# Reading the interface of a DUF4411 minibinder

The target is a DUF4411 family protein from Eubacteriales, possibly a single domain of it: MTKEKFLLDANVFITPYKSYYPFDFAPGFWKQLSPKLTYDEIGVLDIVKDEITKGSDTLSEWIESVENIHIISRKDEDIIKGYTEVVDYLKNSNLYSKRALKAWSMEGIADPWLIAAALAYQYTIITLETATGKITTVCNKPKIPSVGQDLGVKCESLFPFMRKMQFKL

The starting design is an 87-residue minibinder: SKAREEFDARQYRKTLAFLQVIIGLLREELRVLKRLRLARQRFAGGDGAAAAEIKRLEKEADEIFEKINREMRPFWAQHDREMAAAQ

Modelled complex:
Amino acid sequence: MTKEKFLLDANVFITPYKSYYPFDFAPGFWKQLSPKLTYDEIGVLDIVKDEITKGSDTLSEWIESVENIHIISRKDEDIIKGYTEVVDYLKNSNLYSKRALKAWSMEGIADPWLIAAALAYQYTIITLETATGKITTVCNKPKIPSVGQDLGVKCESLFPFMRKMQFKL
Amino acid sequence: SKAREEFDARQYRKTLAFLQVIIGLLREELRVLKRLRLARQRFAGGDGAAAAEIKRLEKEADEIFEKINREMRPFWAQHDREMAAAQ
């Protein structure tokens, strides 16, 4: 039985930090998350960690303090193949505009790489993004759950992940 | 307008051509990463001479990836300037 693997989007760190689990109010969330980031089944893409570190704030200091964090490198044959598949999908899709292709082709944008890694290694992506509703015109803003669904990548939000990982706040 | 439509089509073709350059660099990265995987297998199998090849290939892979990053930002910045100038 293959154990489910998770890949964390930056917003599942940043949004809790800025909103409902700030360190001074909810330290228990971060204390429980920290050791889980060392698990083989939980990964953080290098580009996601870079995004968090750029904040140069308490969150940045926290993630830098996690010893043996399970970093997934984009310098990976299968992840790079996955990235080219995501780009080709957006280029050829009738659902997405040139603006959508630009949005996911810019330097430092993690979203296509998250889907690429999930394609390569069967990660479930954990993200606070929500799928676009019914698309009646060409979409300018790709969303991880929407593109993921089209490419066969499973996405879940933070609370289901916390339940699966037995968080107790 | 017809002029705006022609401009937009040219800009889209420039974008696609640029992305082909980036995909080409990613394919080059894949070739280096394959050689790196094989060198690591030889090192793990007892070929200590592979250590120098691993270091060289790691540097090469890093340099290609940095080149990809260096190409993307200025391309999109120039694209945005051209779109704004065509207003």
């Amino acid at each position: 039985m293959t154990k489910e693997k998770f890949l964390l989007d930056a917003n599942v760190f940043i949004t809790p930090y800025k909103s409902y689990y700030p360190f001074d109010f909810a330290p228990g969330f971060w204390k429980q998350l920290s050791p889980k980031l060392t698990y083989d089944e939980i990964g953080v893409l290098d580009i996601v960690k870079d995004e968090i570190t750029k904040g140069s704030d308490t969150l940045s200091e926290w993630i830098e303090s996690v010893e043996n964090i399970h970093i997934i490198s984009r310098k990976d044959e299968d992840i790079i193949k996955g990235y080219t598949e995501v780009v080709d999908y957006l280029k050829n899709s009738n659902l997405y505009s040139k603006r959508a292709l630009k949005a996911w082709s810019m330097e430092g944008i993690a979203d296509p790489w998250l889907i690429a890694a999930a394609l390569a290694y069967q990660y479930t992506i954990i993200t606070l993004e929500t799928a676009t509703g019914k698309i009646t015109t060409v979409c300018n803003k790709p969303k991880i759950p929407s593109v993921g669904q089209d490419l066969g990548v499973k996405c879940e939000s933070l609370f289901p992940f916390m339940r699966k990982m037995q968080f107790k706040l | 307008s017809k002029a705006r439509e022609e401009f937009d089509a040219r800009q889209y073709r420039k974008t696609l051509a640029f992305l082909q350059v980036i995909i080409g660099l990613l394919r080059e990265e894949l070739r280096v990463l394959k050689r790196l995987r094989l060198a690591r297998q030889r090192f793990a199998g007892g070929d200590g001479a592979a250590a120098a090849e691993i270091k060289r290939l790691e540097k090469e892979a890093d340099e290609i990836f940095e080149k990809i990053n260096r190409e993307m930002r200025p391309f999109w910045a120039q694209h945005d300037r051209e779109m704004a100038a065509a207003q």

The site is a mostly helical surface where the target's nonpolar Ile80, Tyr83, Leu101 and Trp113 lie among charged residues such as Lys75, Glu77, Lys98, Lys102 and Glu107. Two binder helices rest against it. Every structure and binding effect described here is computed, not measured.

Each mutant is compared with the baseline, the best design so far. Changes are always to the binder.

## 1. Arg37 to Thr

Problem: Arg37, in helix 1, forms a salt bridge with the target's Glu77. What happens with threonine?

Solution: The change is predicted to be strongly deleterious, and no reliable bound arrangement emerges. Short, uncharged threonine probably cannot replace the ion pair.

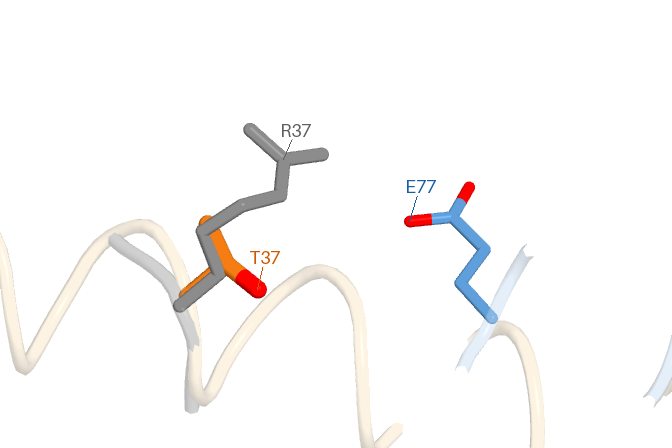
Arg37 to Thr beside Glu77, with the old side chain gray, the new one orange and target residues blue. Here and below, any dashes link polar atoms that lie close in one sampled model; the discussion ignores those that don't recur across predictions.

## 2. His79 to Tyr

Problem: His79, in helix 2, has no consistent contact with the target. How does tyrosine compare?

Solution: It is predicted to be neutral. The ring reaches the target's Lys102, but this contact apparently adds little.

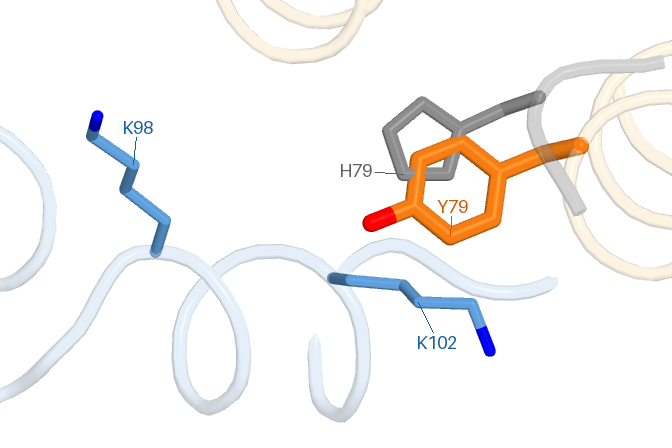
His79 to Tyr, with the target's Lys98 and Lys102.

## 3. Phe65 to Tyr

Problem: Phe65, in helix 2, rests against the target's Arg74, Lys75 and Trp113. What does adding a hydroxyl do?

Solution: The modelled interface deteriorates. Tyr65 keeps Arg74 and Lys75 but loses Trp113. Binder Leu30 and Leu33 also shed contacts, although Glu29 gains a salt bridge to Arg74. A polar tip may fit this spot poorly.

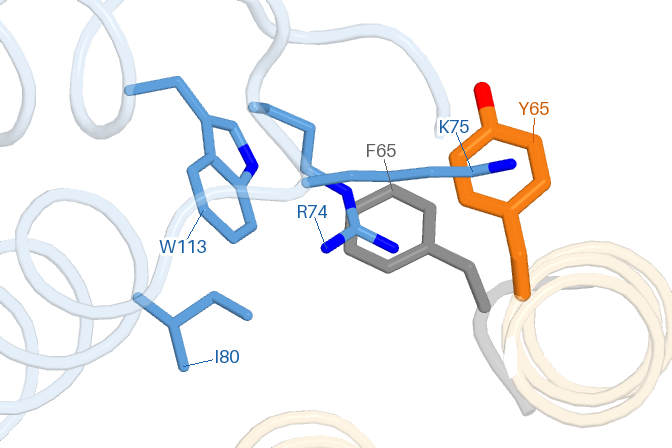
Phe65 to Tyr, with the target's Arg74, Lys75, Ile80 and Trp113.

## 4. Gln11 to Arg

Problem: Gln11, in helix 1, makes no lasting contact with the target. How does arginine fare?

Solution: The mutant ranks far lower, and its placement on the target is uncertain. Repulsion from the target's nearby Lys98 is possible, but no contacts establish the cause.

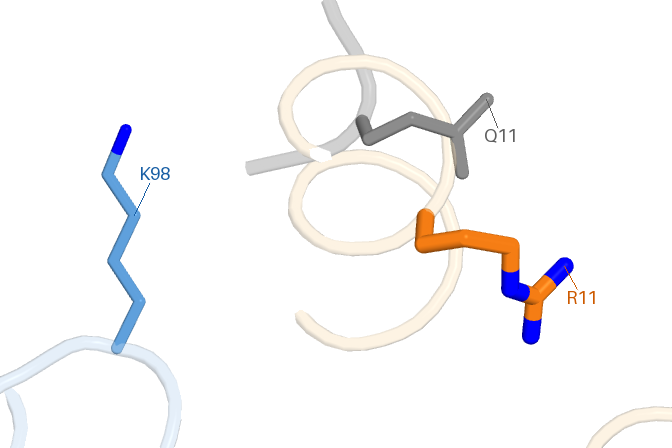
Gln11 to Arg, with the target's Lys98.

## 5. Thr15 to Ile

Problem: Thr15, in helix 1, only grazes the target's Leu101. What follows from isoleucine?

Solution: The change is predicted to be beneficial, and Ile15 enters the baseline. It still just brushes Leu101, while binder Arg73 gains packing against Glu107. A nonpolar side chain may suit the neighboring leucine, though the contacts do not clearly explain the gain.

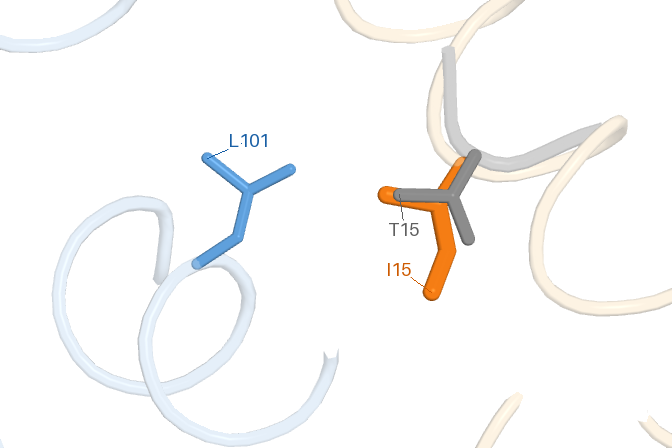
Thr15 to Ile, with the target's Leu101.

## 6. Arg37 to Glu

Problem: Arg37 still pairs with the target's Glu77. What does reversing its charge do?

Solution: The calculation strongly disfavors it and finds no dependable binding geometry. Glutamate would face a like charge, but neutral threonine fares badly too, so the lost salt bridge is the likelier shared cause.

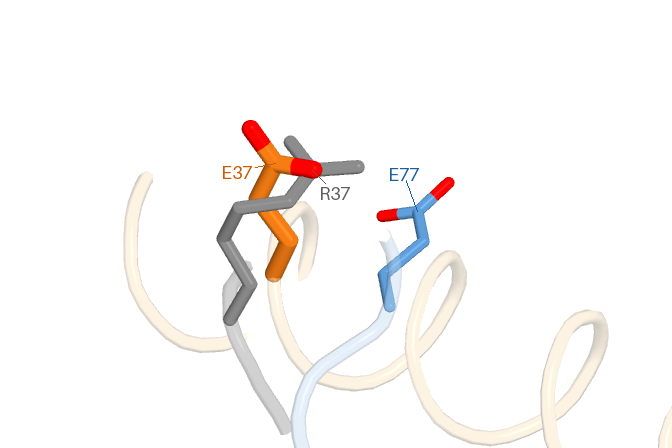
Arg37 to Glu, with the target's Glu77.

## 7. Met72 to Lys

Problem: Met72, in helix 2, lies against the target's Glu107. How does lysine compare?

Solution: The mutant is a far better predicted binder and becomes the baseline. Lys72 meets the target's Ser105 and hydrogen-bonds to its backbone. Helix 1 contacts also shift: Gln11 and Ile15 reach Lys98, and Leu19 trades Leu101 for Val87. Lysine probably helps by offering a long-reaching hydrogen-bond donor, which methionine lacks.

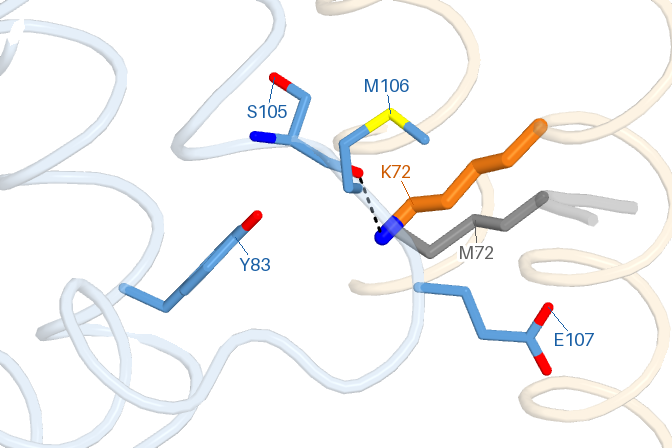
Met72 to Lys, with the target's Tyr83, Ser105, Met106 and Glu107.

## 8. Tyr12 to Asp and Phe65 to Gln

Problem: Tyr12, in helix 1, touches the target's Lys98 and Leu101, while Phe65 touches Arg74. What happens when both are replaced?

Solution: The modelled interface deteriorates sharply. Asp12 keeps only Lys98, Gln65 has no stable partner, and binder Asp8 loses its salt bridge to Lys98. Lost aromatic packing is a plausible cause, but the two effects cannot be separated.

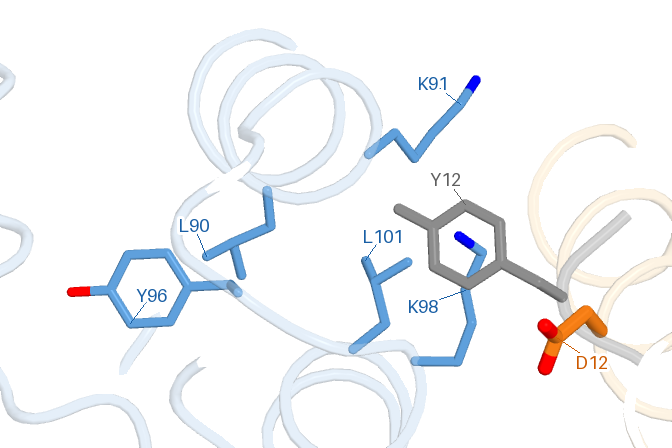
Tyr12 to Asp, with target residues including Tyr96, Lys98 and Leu101.

## 9. Trp76 to Tyr

Problem: Trp76, in helix 2, covers the target's Lys102, Ser105 and Met106. How does a smaller aromatic ring fare?

Solution: The mutant ranks lower. Tyr76 keeps these partners and hydrogen-bonds to Ser105, but binder Gln11 and Ile15 lose their contacts with Lys98. Tryptophan's broader ring may seat the binder better.

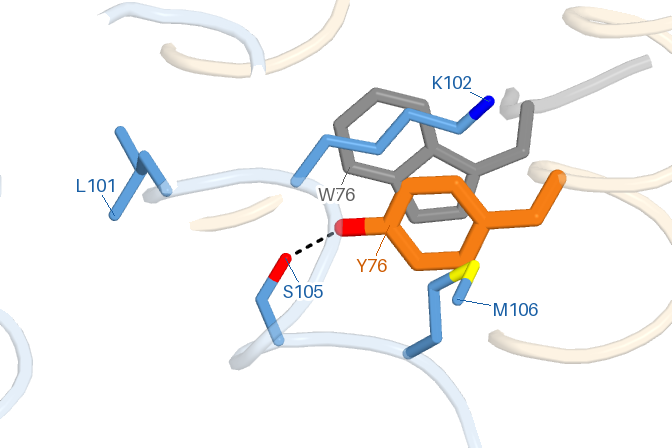
Trp76 to Tyr, with the target's Leu101, Lys102, Ser105 and Met106.

## 10. His79 to Phe

Problem: His79 still has no regular partner on the target. What does phenylalanine do?

Solution: The predicted effect is neutral, so histidine stays. Phe79 leans on the target's Lys98 and Lys102. As with tyrosine, touching flexible lysines from here seems to bring little.

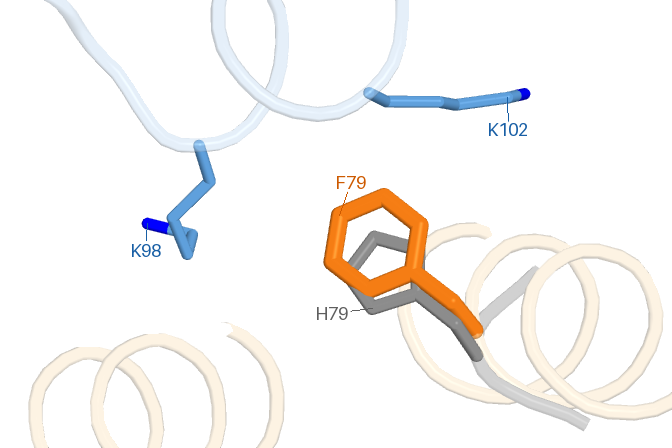
His79 to Phe, with the target's Lys98 and Lys102.

## 11. Leu16 to Phe and Trp76 to Leu

Problem: Leu16, in helix 1, meets the target's Lys91, and Trp76 spans Lys102, Ser105 and Met106. How does this pair of changes fare?

Solution: The mutant is a much poorer predicted binder. Phe16 retains Lys91, while Leu76 holds only Met106. Reduced coverage at position 76 would fit the tyrosine result, though Phe16 may contribute too.

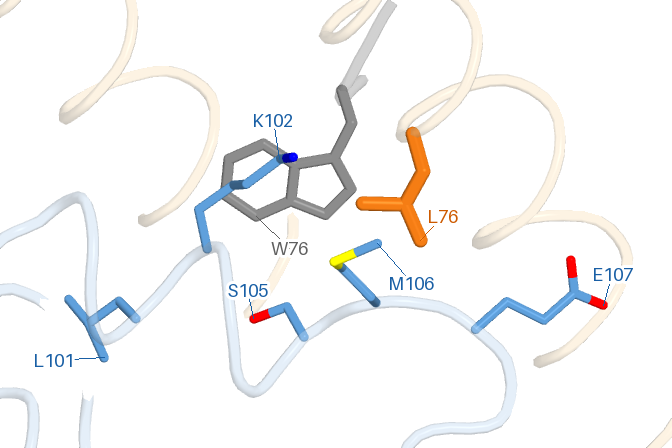
Trp76 to Leu, with target residues including Lys102, Ser105 and Met106.

## 12. Leu26 to Ile

Problem: Leu26, in helix 1, sits against the target's Tyr83 and Trp113. What does its isomer do?

Solution: The mutant ranks about level, and leucine stays. Ile26 touches the same rings, although binder Glu29 loses Ile80. Similar size and hydrophobicity probably make the two interchangeable.

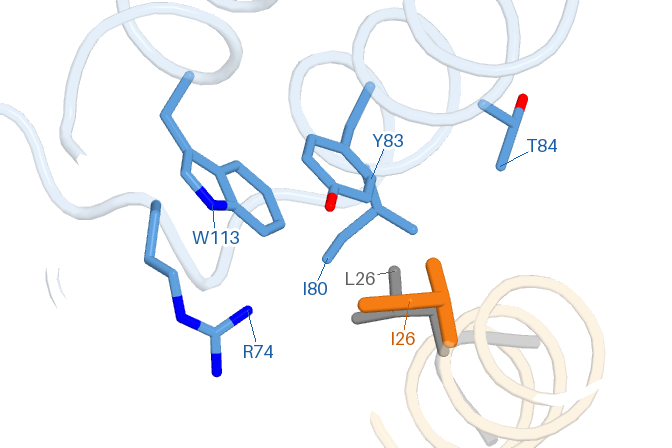
Leu26 to Ile, with target residues including Ile80, Tyr83 and Trp113.

## 13. Lys72 to Arg

Problem: Lys72 contacts the target's Ser105 and hydrogen-bonds to its backbone. How does arginine compare?

Solution: The change is predicted to be neutral, so lysine remains. Arg72 preserves the hydrogen bond while packing against Glu107 instead. Either long, positive donor appears to serve.

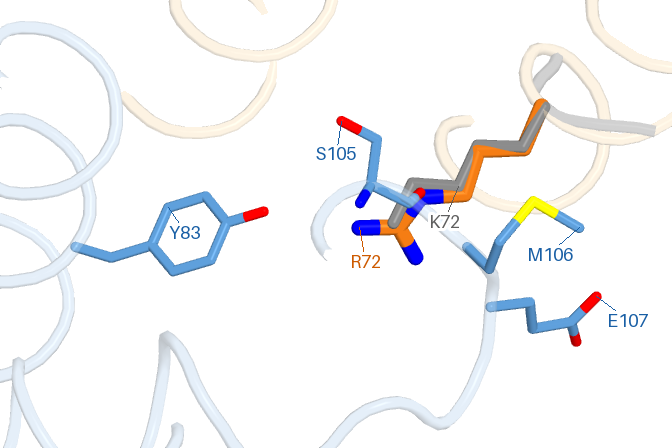
Lys72 to Arg, with the target's Tyr83, Ser105, Met106 and Glu107.

## 14. Leu16 to Pro

Problem: Leu16 rests on the target's Lys91. What follows from proline?

Solution: It is strongly disfavored by the calculation. Pro16 meets Lys98 instead, binder Tyr12 moves from Leu101 toward Arg99 and Lys102, and Asp8 loses its salt bridge. Proline lacks the backbone NH that a helix uses, and probably distorts helix 1.

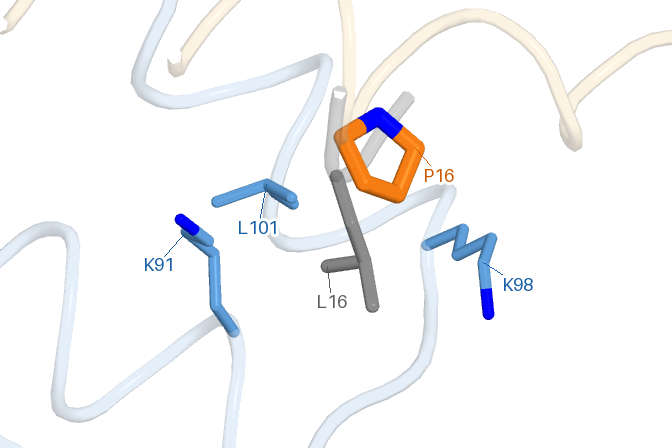
Leu16 to Pro, with the target's Lys91, Lys98 and Leu101.

## 15. Asp8 to Glu and Leu26 to Tyr

Problem: Asp8, in helix 1, forms a salt bridge with the target's Lys98, and Leu26 touches Tyr83 and Trp113. What happens when both grow larger?

Solution: The modelled interface improves, and both changes are kept. Glu8 maintains the salt bridge, while Tyr26 adds Ile80 and Thr84 to its partners. Nearby, binder Glu29 loses its salt bridge to Arg74. The ring may fill the patch more fully, but neither change is tested alone.

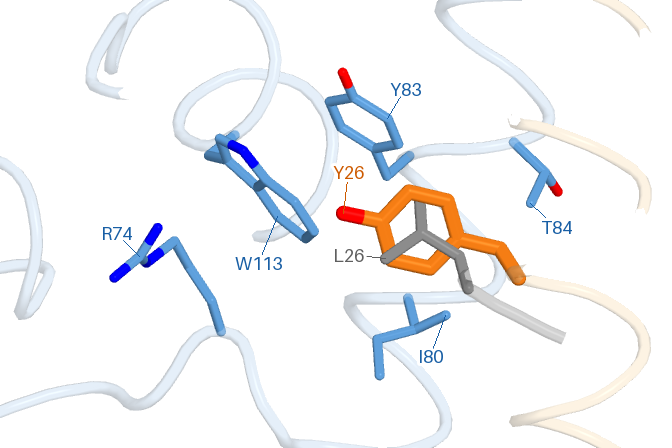
Leu26 to Tyr, with target residues including Ile80, Tyr83, Thr84 and Trp113.

## The resulting design

The best design carries Asp8 to Glu, Thr15 to Ile, Leu26 to Tyr and Met72 to Lys. It ranks far higher than the start, with a confidently predicted interface.

Its sequence is: SKAREEFEARQYRKILAFLQVIIGLYREELRVLKRLRLARQRFAGGDGAAAAEIKRLEKEADEIFEKINREKRPFWAQHDREMAAAQ

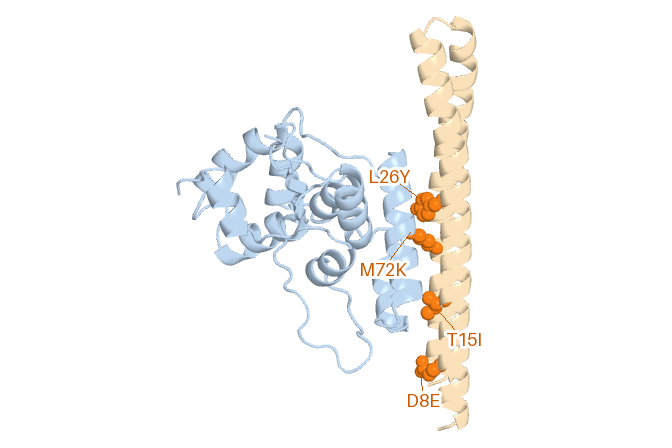
The whole final complex, with the target pale blue, the binder pale orange and the changed side chains as orange spheres.

## What this target wants

The predictions favor Arg37 on the binder opposite the target's Glu77, and a long, positive donor at position 72, lysine or arginine, reaching the backbone of Ser105. They also favor Trp76 over the target's Lys102 and Met106, Phe65 against Arg74 and Lys75, and nonpolar Ile15 near Leu101.

Tyr26 in the target's Ile80, Tyr83 and Trp113 patch and Glu8 opposite Lys98 are favored as a pair. Tyr12 beside Lys98 and Leu101 looks worth keeping, though it is only replaced alongside another change. Aromatic substitutions at position 79 bring no predicted gain.

The calculations advise against removing the positive charge at 37, shrinking Trp76, adding a polar tip at 65, placing arginine at 11 or interrupting helix 1 with proline at 16.